# Editing a minibinder against a bacterial DUF1508 domain-containing protein

The surface that the binder covers on this bacterial DUF1508 domain-containing protein comprises strands near the N-terminus, their adjoining loops and one side of a helix. It presents a mixture of aromatic, aliphatic and charged side chains.

Target sequence: MAGVSYFYIYKDNSGEWRWNFTSSNGRTIAVSSESYKNLGDCEHSVSLIKTESPAAPVIGDDNYKKLR

Starting minibinder, 90 residues: SNKITVNGETYDMDVSDSDFESEPISDKDVTIDSKDFKLDVDIVYDKSDKTLIAISNIDAKKSGEYKIEISLTILGNTYNPKHSQRLSAQ

This is the structural model for those sequences.
Amino acid sequence: MAGVSYFYIYKDNSGEWRWNFTSSNGRTIAVSSESYKNLGDCEHSVSLIKTESPAAPVIGDDNYKKLR
Amino acid sequence: SNKITVNGETYDMDVSDSDFESEPISDKDVTIDSKDFKLDVDIVYDKSDKTLIAISNIDAKKSGEYKIEISLTILGNTYNPKHSQRLSAQ
Repeated sequence: MAGVSYFYIYKDNSGEWRWNFTSSNGRTIAVSSESYKNLGDCEHSVSLIKTESPAAPVIGDDNYKKLR
Repeated sequence: SNKITVNGETYDMDVSDSDFESEPISDKDVTIDSKDFKLDVDIVYDKSDKTLIAISNIDAKKSGEYKIEISLTILGNTYNPKHSQRLSAQ
């Protein structure tokens, strides 16, 4: 069985939309920072991550930089 | 096999590899309409990078907690999204 990554969008207890992201190793590694009243806004949030994250730089504080 | 489990009760999904093998991006909707709830699941699959977005929306007919588990195998890859939520009856 091959492990692949995927997003899951669902309605929360308040009736608002959320997502989580599961990596290829089966672990959930990201969740939406907020809930969305509209499904379209939740989907747009997922789309932004899909399109923008590959090129996003990693910026760290002094603690991060000391280790790298 | 492709299934949805709601509170331990299993429902077969009418989903097969043929739903996803022809187009670069496929969209399949599944509805489970029971006496206690109506659940819509929308599966969007991008074959080129094996990316899946699964969207579930449940409307409760009976108040309670709903644990939703989805088990999908699409073109040899397995996806198991799940969540729980407490809902009031409509």

All structures and changes in binding described here come from computational assessment of predicted interfaces, and none is measured. Each candidate is made from, and compared with, the parent sequence, meaning the best design so far. Edited residues always belong to the binder.

## Tyr79Glu

The first candidate replaces a tyrosine in the binder's seventh strand with glutamate. The starting design has no reliable placement on the target, so the contacts of its residues are unknown. Predicted affinity decreases. The candidate's placement is also uncertain, leaving the loss unexplained.

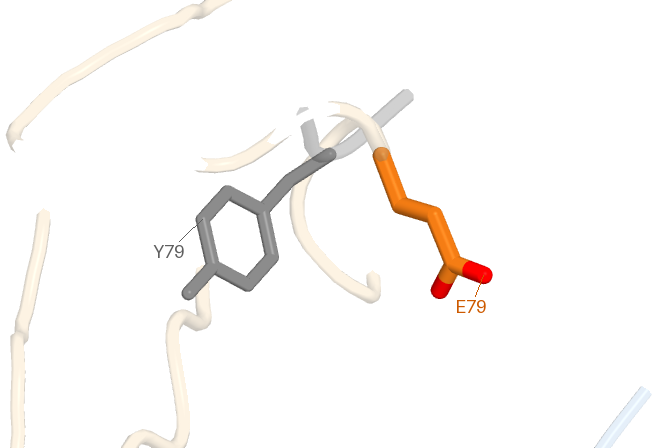
Tyr79Glu, with the old binder laid onto the new pose, the old side chain gray and the new one orange; target residues, blue in close-ups, are too distant to appear here. The close-ups each come from a single predicted structure, whose polar contacts are dashed; the text goes by what most predictions agree on, which may be fewer bonds.

## Arg86Gln

Further along that strand, glutamine removes the positive charge of Arg86. Predicted affinity is lower, and neither complex is defined well enough to suggest why.

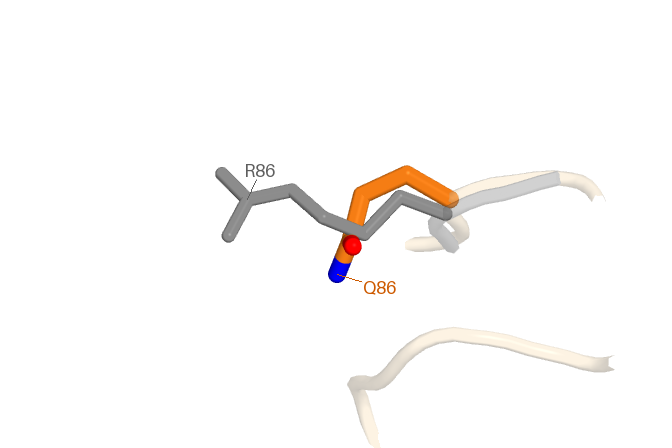
Arg86Gln, with the old binder laid onto the new pose and no target residue near enough to draw.

## Tyr79Glu and Pro81Ile

This candidate combines Glu79 with isoleucine in place of a seventh-strand proline. The pair lowers predicted affinity. No dependable binding geometry emerges, and this comparison alone cannot separate the two edits.

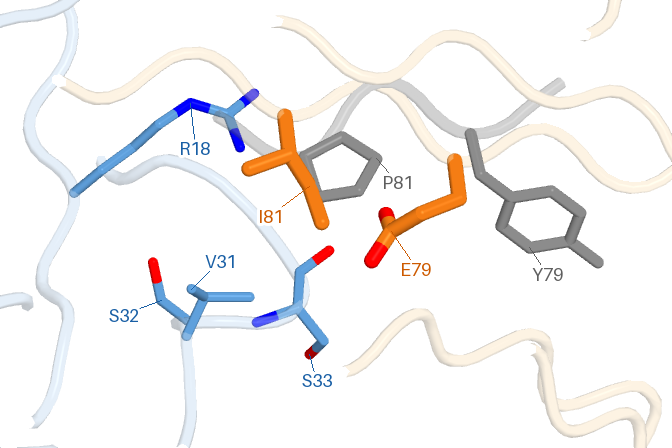
Tyr79Glu and Pro81Ile near target Arg18, Val31, Ser32 and Ser33, with the old binder laid onto the new pose.

## Ile70Leu

In the sixth strand, Ile70 becomes its isomer, leucine. Predicted affinity is essentially unchanged, and the edit is not kept. The binder's position remains unresolved.

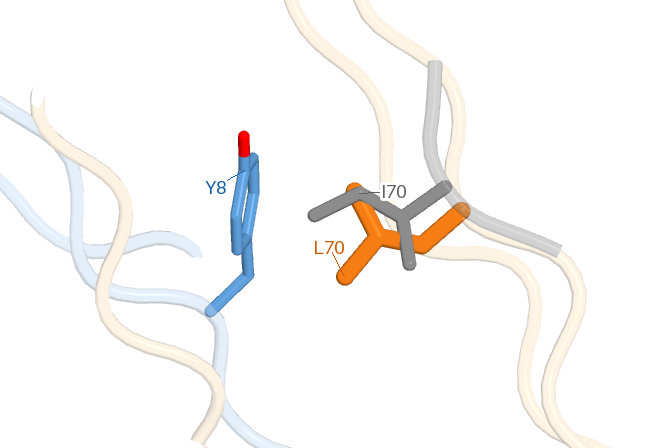
Ile70Leu, shown with target Tyr8.

## Ile68Val

Valine shortens Ile68, also in the sixth strand, by one carbon. Predicted affinity stays about level, again without a trustworthy complex, and the starting design remains the parent sequence.

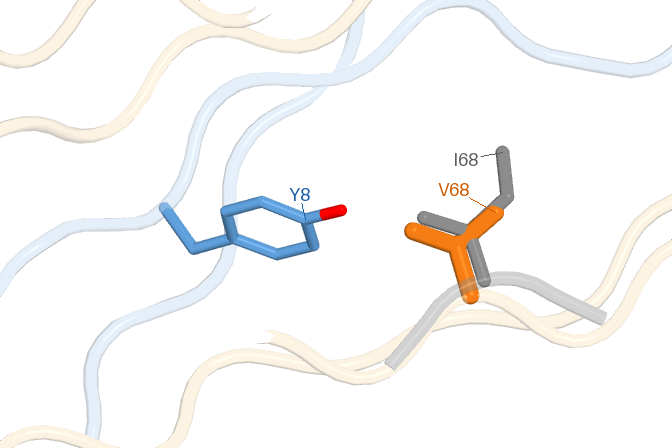
Ile68Val, shown with target Tyr8.

## Leu52Trp and Ile58Glu

Two aliphatic residues of the fifth strand give way to a large aromatic and an acid. Predicted affinity decreases. There are no reliable contacts from which to assign the loss to either edit.

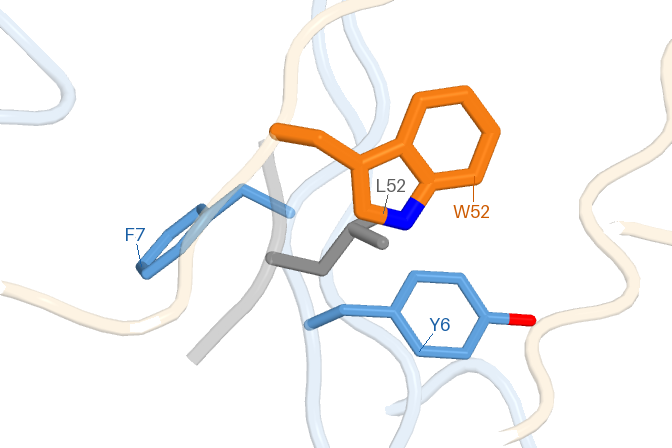
Leu52Trp beside target Tyr6 and Phe7.

## Pro81Ile

Pro81, whose contacts are unknown, now becomes isoleucine with Tyr79 left in place. Predicted affinity increases, and this candidate becomes the parent sequence. The binder takes up a defined position, with Ile81 resting against target Tyr6 and Tyr8.

Proline lacks a backbone NH and fits poorly within strands, so isoleucine may both regularize the strand and supply a nonpolar surface for the rings. Comparison with the earlier double edit implies that Glu79 outweighs this benefit in the starting background.

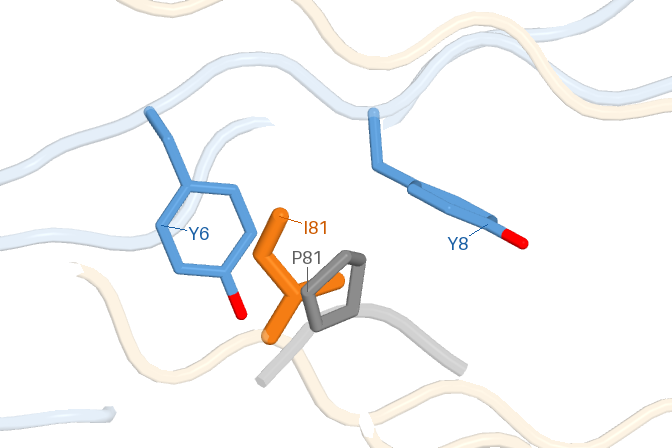
Pro81Ile beside target Tyr6 and Tyr8.

## Lys50Asn

Asparagine replaces the binder's Lys50, a fifth-strand residue that only grazes target Val4. Predicted affinity is higher, and the edit is carried forward. Asn50 has no persistent partner on the target, so direct contacts do not explain the gain.

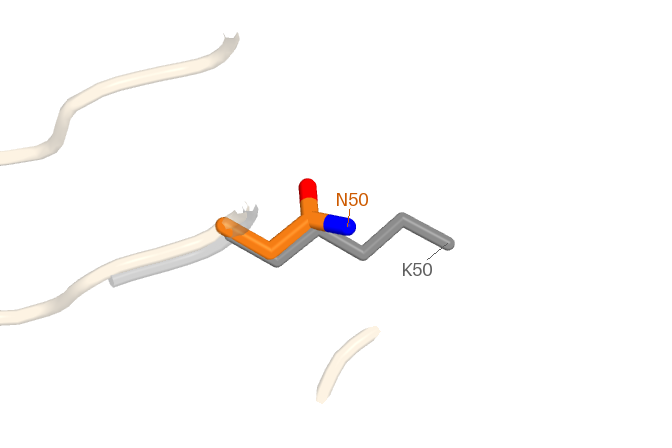
Lys50Asn, with no target residue near enough to draw.

## Asn57Pro, Tyr79Asp, Asn80Arg and Leu87Glu

In the parent sequence, Asn57 of the fifth strand lies against target Lys11. In the seventh, Tyr79 touches target Val4, Asn80 makes a backbone hydrogen bond to target Tyr6, and Leu87 meets target Asn13. Changing all four decreases predicted affinity sharply, and the binder's placement becomes uncertain. A proline within a strand and the loss of nonpolar surface are plausible causes, though neither is isolated.

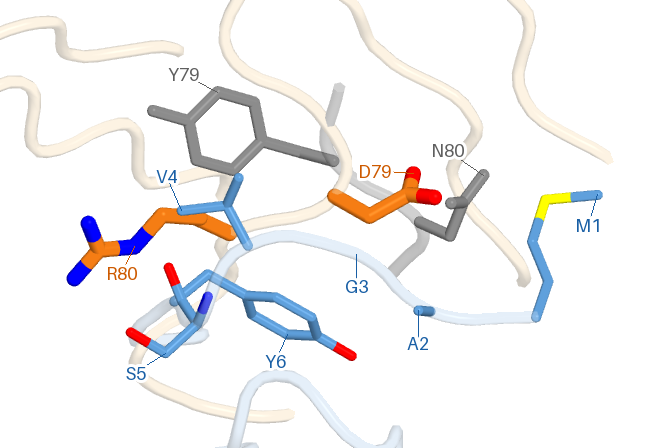
Asn80Arg and Tyr79Asp laid onto the earlier design's pose, beside target Met1 through Tyr6.

## Ala54Leu and His83Phe

Ala54 pairs its backbone with target Phe7 and Ile9 and touches target Tyr8. His83, in the seventh strand, contacts target Tyr8 and Tyr10 and hydrogen-bonds to target Asn20. With both replaced, predicted affinity is much lower and no clear complex forms. Leucine may fit poorly beside the paired strands, while phenylalanine cannot reproduce histidine's side-chain hydrogen bond. Either could be responsible.

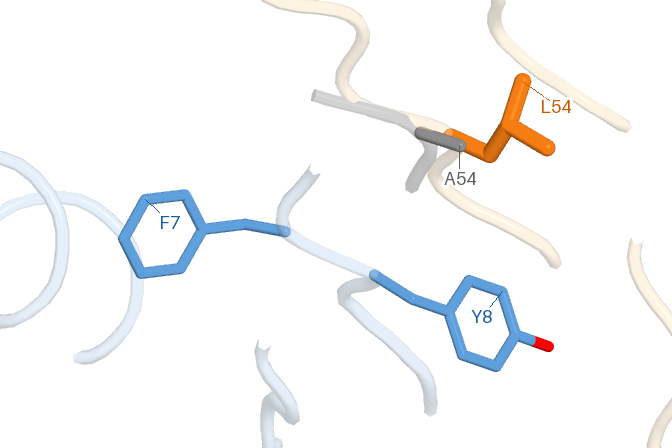
Ala54Leu beside target Phe7 and Tyr8.

## Ser56Thr and His83Ile

Ser56 touches and hydrogen-bonds to target Tyr8 while its backbone pairs with target Ile9 and Lys11. Here it gains a methyl group, and His83 gives up the ring that meets target Tyr8, Tyr10 and Asn20. Predicted affinity decreases greatly, with no reliable new contacts. Both edits add branching near target Tyr8 and may disturb a close polar fit.

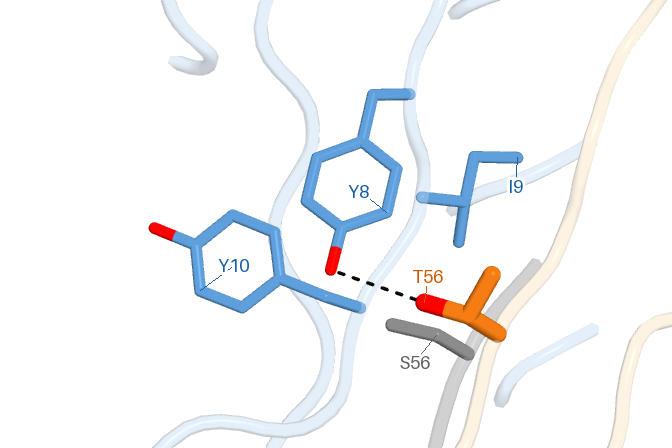
Ser56Thr with target Tyr8, Ile9 and Tyr10.

## Ile58Leu

Leucine replaces Ile58, a fifth-strand residue with no lasting target contact. Predicted affinity increases, and the edit joins the parent sequence. Leu58 only brushes target Lys11, but that lysine gains a hydrogen bond with binder Asn57 and a salt bridge with binder Asp59. Asn57 also reaches target Trp17, while binder Lys82 and Gln85 lose contacts with target Tyr6 and Tyr10, respectively. The benefit is probably indirect, arising from repositioned neighbours.

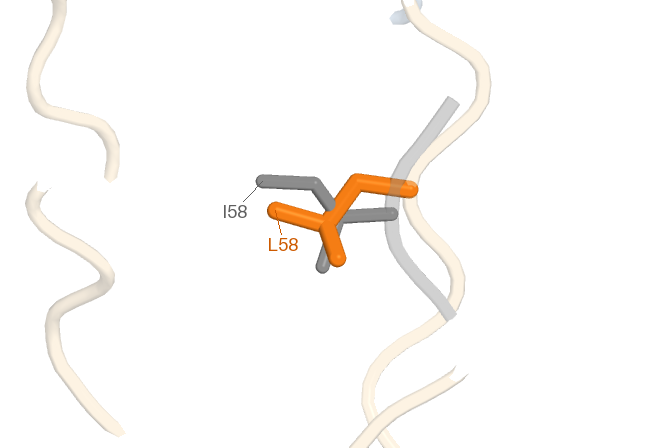
Ile58Leu, with no target residue near enough to draw.

## Ala54Ile and Asn57Asp

This candidate enlarges Ala54, beside target Tyr8, and places a charge at Asn57, which hydrogen-bonds to target Lys11. Predicted affinity is higher, and both edits are retained. Ile54 preserves the backbone pairing and the tyrosine contact, while Asp57 forms a salt bridge with the lysine and stays against target Trp17. Among other shifts, binder Asp49 gains a salt bridge with target Lys50, and binder Thr78 and Asn80 lose backbone hydrogen bonds. Charge complementarity and isoleucine's preference for strands may both contribute.

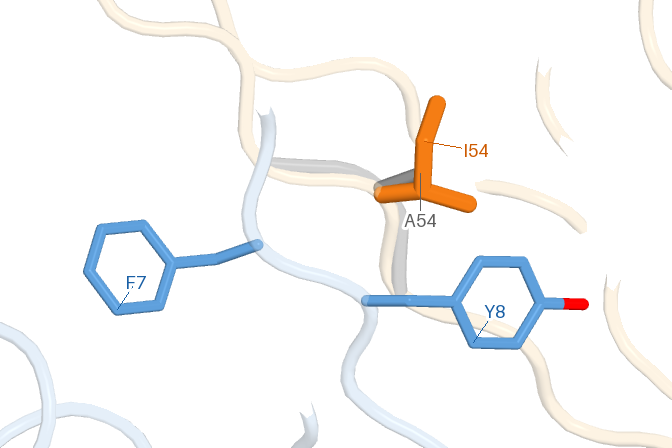
Ala54Ile beside target Phe7 and Tyr8.

## Ile53Leu, Ile54Leu, Leu87Lys and Ser88Phe

Ile53 sits against target Phe7 and Ile9, and Ile54 against target Tyr8. Leu87 touches target Asn13, to which the loop residue Ser88 hydrogen-bonds. The four edits bring a large decrease in predicted affinity and leave the binding mode undefined. Leucine at position 54 again accompanies a steep loss, perhaps because it favors strands less than isoleucine does, but it is not tested alone.

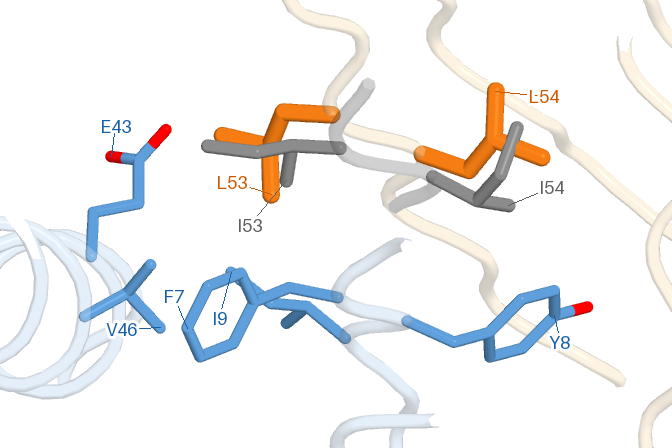
Ile54Leu and Ile53Leu with target Phe7, Tyr8, Ile9, Glu43 and Val46.

## Asp49Tyr, Asp57Tyr, Asn80Trp and Ile81Leu

Asp49, in a loop, and Asp57 form salt bridges with target Lys50 and Lys11, respectively. Asn80 lightly touches target Tyr6, and Ile81 lies against target Tyr6 and Tyr8. Predicted affinity is far lower after these edits, and the complex is no longer well defined. Removing both acids is a likely cause, although the added bulk or Leu81 could also matter.

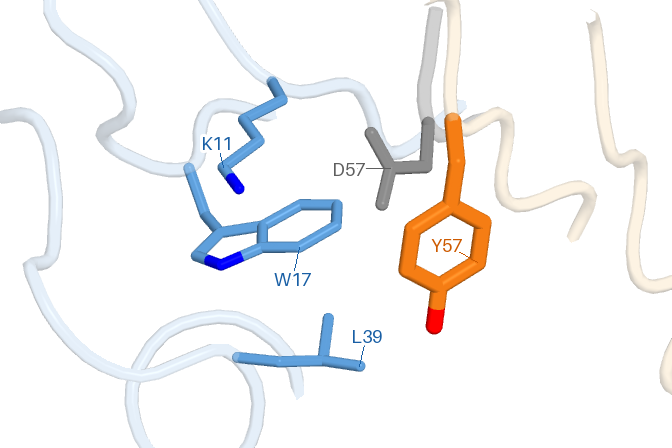
Asp57Tyr with target Lys11, Trp17 and Leu39.

## Met13Phe, Leu52Ala, Ile55Val and Tyr79Glu

Met13 lies in a loop without a regular target partner. Leu52 touches target Tyr6 and pairs its backbone with target Phe7, Ile55 meets target Ile9 and Leu39, and Tyr79 contacts target Val4. Predicted affinity increases, and all four edits pass into the parent sequence.

Ala52 extends the backbone pairing to target Ser5, Val55 keeps its predecessor's partners, and Phe13 still has none. Glu79 hydrogen-bonds to the backbone of target Val4 and touches both that residue and target Tyr6. Other contacts rearrange, with binder Tyr45 reaching target Val4 and Ile53 reaching target Val46, while Ser56 loses target Tyr10 and Lys11.

Glu79 is unfavorable in the starting background, so its effect may depend on context, or its companions may offset a cost. A smaller residue at position 52 could let the strands settle together, but no edit can be credited individually.

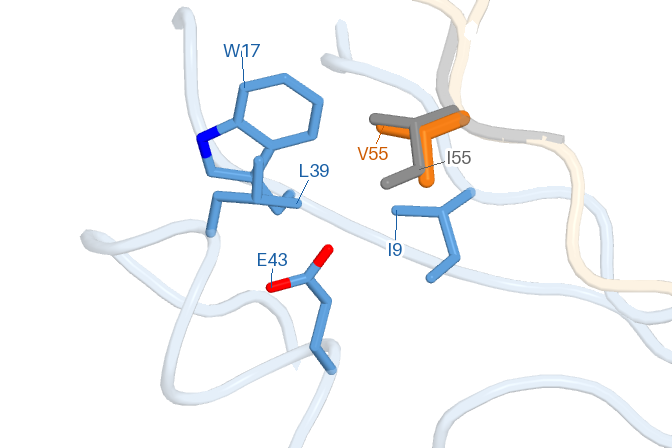
Ile55Val with target Ile9, Trp17, Leu39 and Glu43.

## Thr51Ser, Ile54Ala, Ser56Thr and Ile74Leu

Thr51 hydrogen-bonds to target Lys50, Ile54 contacts target Tyr6 and Tyr8, Ser56 bonds to target Tyr8 and Ile9, and Ile74 in the sixth strand touches target Val4. Predicted affinity decreases steeply, and the new contacts cannot be assigned. Alanine offers the tyrosines less surface, although earlier parent sequences tolerate it. Thr56 recurs in a large loss, which casts suspicion on it without isolating it.

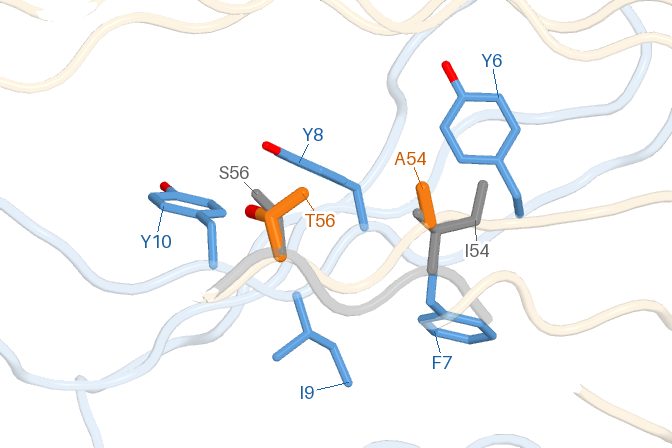
Ser56Thr and Ile54Ala laid onto the earlier design's pose, beside target Tyr6 through Tyr10.

## Ala52Lys

Lysine replaces Ala52, whose backbone pairs with target Ser5 and Phe7. Predicted affinity is much lower, and the binder loses its defined placement. Since leucine is tolerated here in earlier parent sequences, size alone is an incomplete explanation. A long, charged side chain is probably costly in these close, largely nonpolar surroundings.

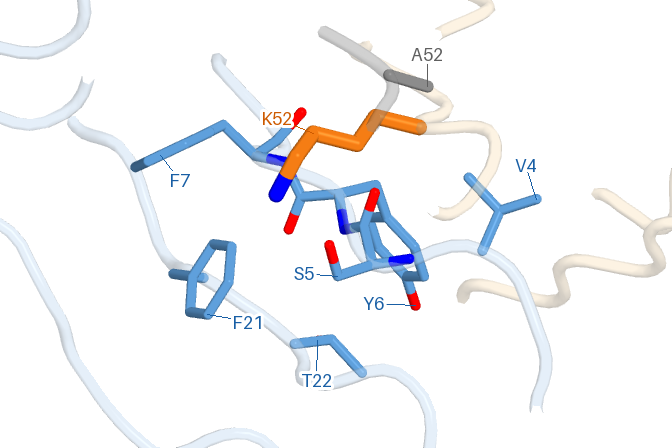
Ala52Lys laid onto the earlier design's pose, with target Val4 through Phe7, Phe21 and Thr22.

## The resulting design and the target's preferences

The best design carries Met13Phe, Lys50Asn, Leu52Ala, Ala54Ile, Ile55Val, Asn57Asp, Ile58Leu, Tyr79Glu and Pro81Ile. Its predicted affinity is far higher than that of the starting design, and its interface is modelled with confidence.

Final sequence: SNKITVNGETYDFDVSDSDFESEPISDKDVTIDSKDFKLDVDIVYDKSDNTAIIVSDLDAKKSGEYKIEISLTILGNTENIKHSQRLSAQ

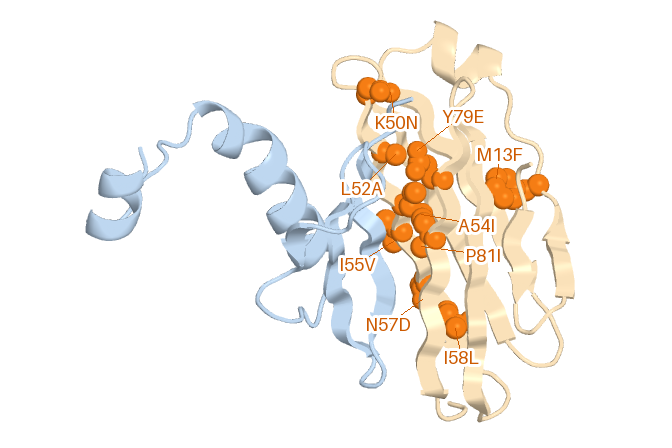
The whole final complex, with the target pale blue, the binder pale orange and side chains that differ from the start as orange spheres.

The predictions favor a binder that extends the target's sheet, with the backbones of Ala52, Ile54 and Ser56 pairing along target Ser5, Phe7 and Ile9. Branched nonpolar side chains cover both faces of this junction. Ile53 and Val55 meet the patch formed by target Phe7, Ile9, Leu39 and Val46, while Ile54 and Ile81 meet target Tyr6 and Tyr8. Binder Tyr45, Ile74 and Glu79 gather around target Val4.

Polar groups complete the modelled interface. Binder Ser56 and His83 hydrogen-bond to target Tyr8, and acids pair with a lysine at either end: Asp57 and Asp59 with target Lys11, and Asp46 and Asp49 with target Lys50.

The clearest features to avoid, on these predictions, are proline at binder position 81 and lysine at position 52. Evidence from combined edits argues more tentatively against leucine at 54, threonine at 56, nonpolar replacements for His83 and removal of the acids that face the target's lysines.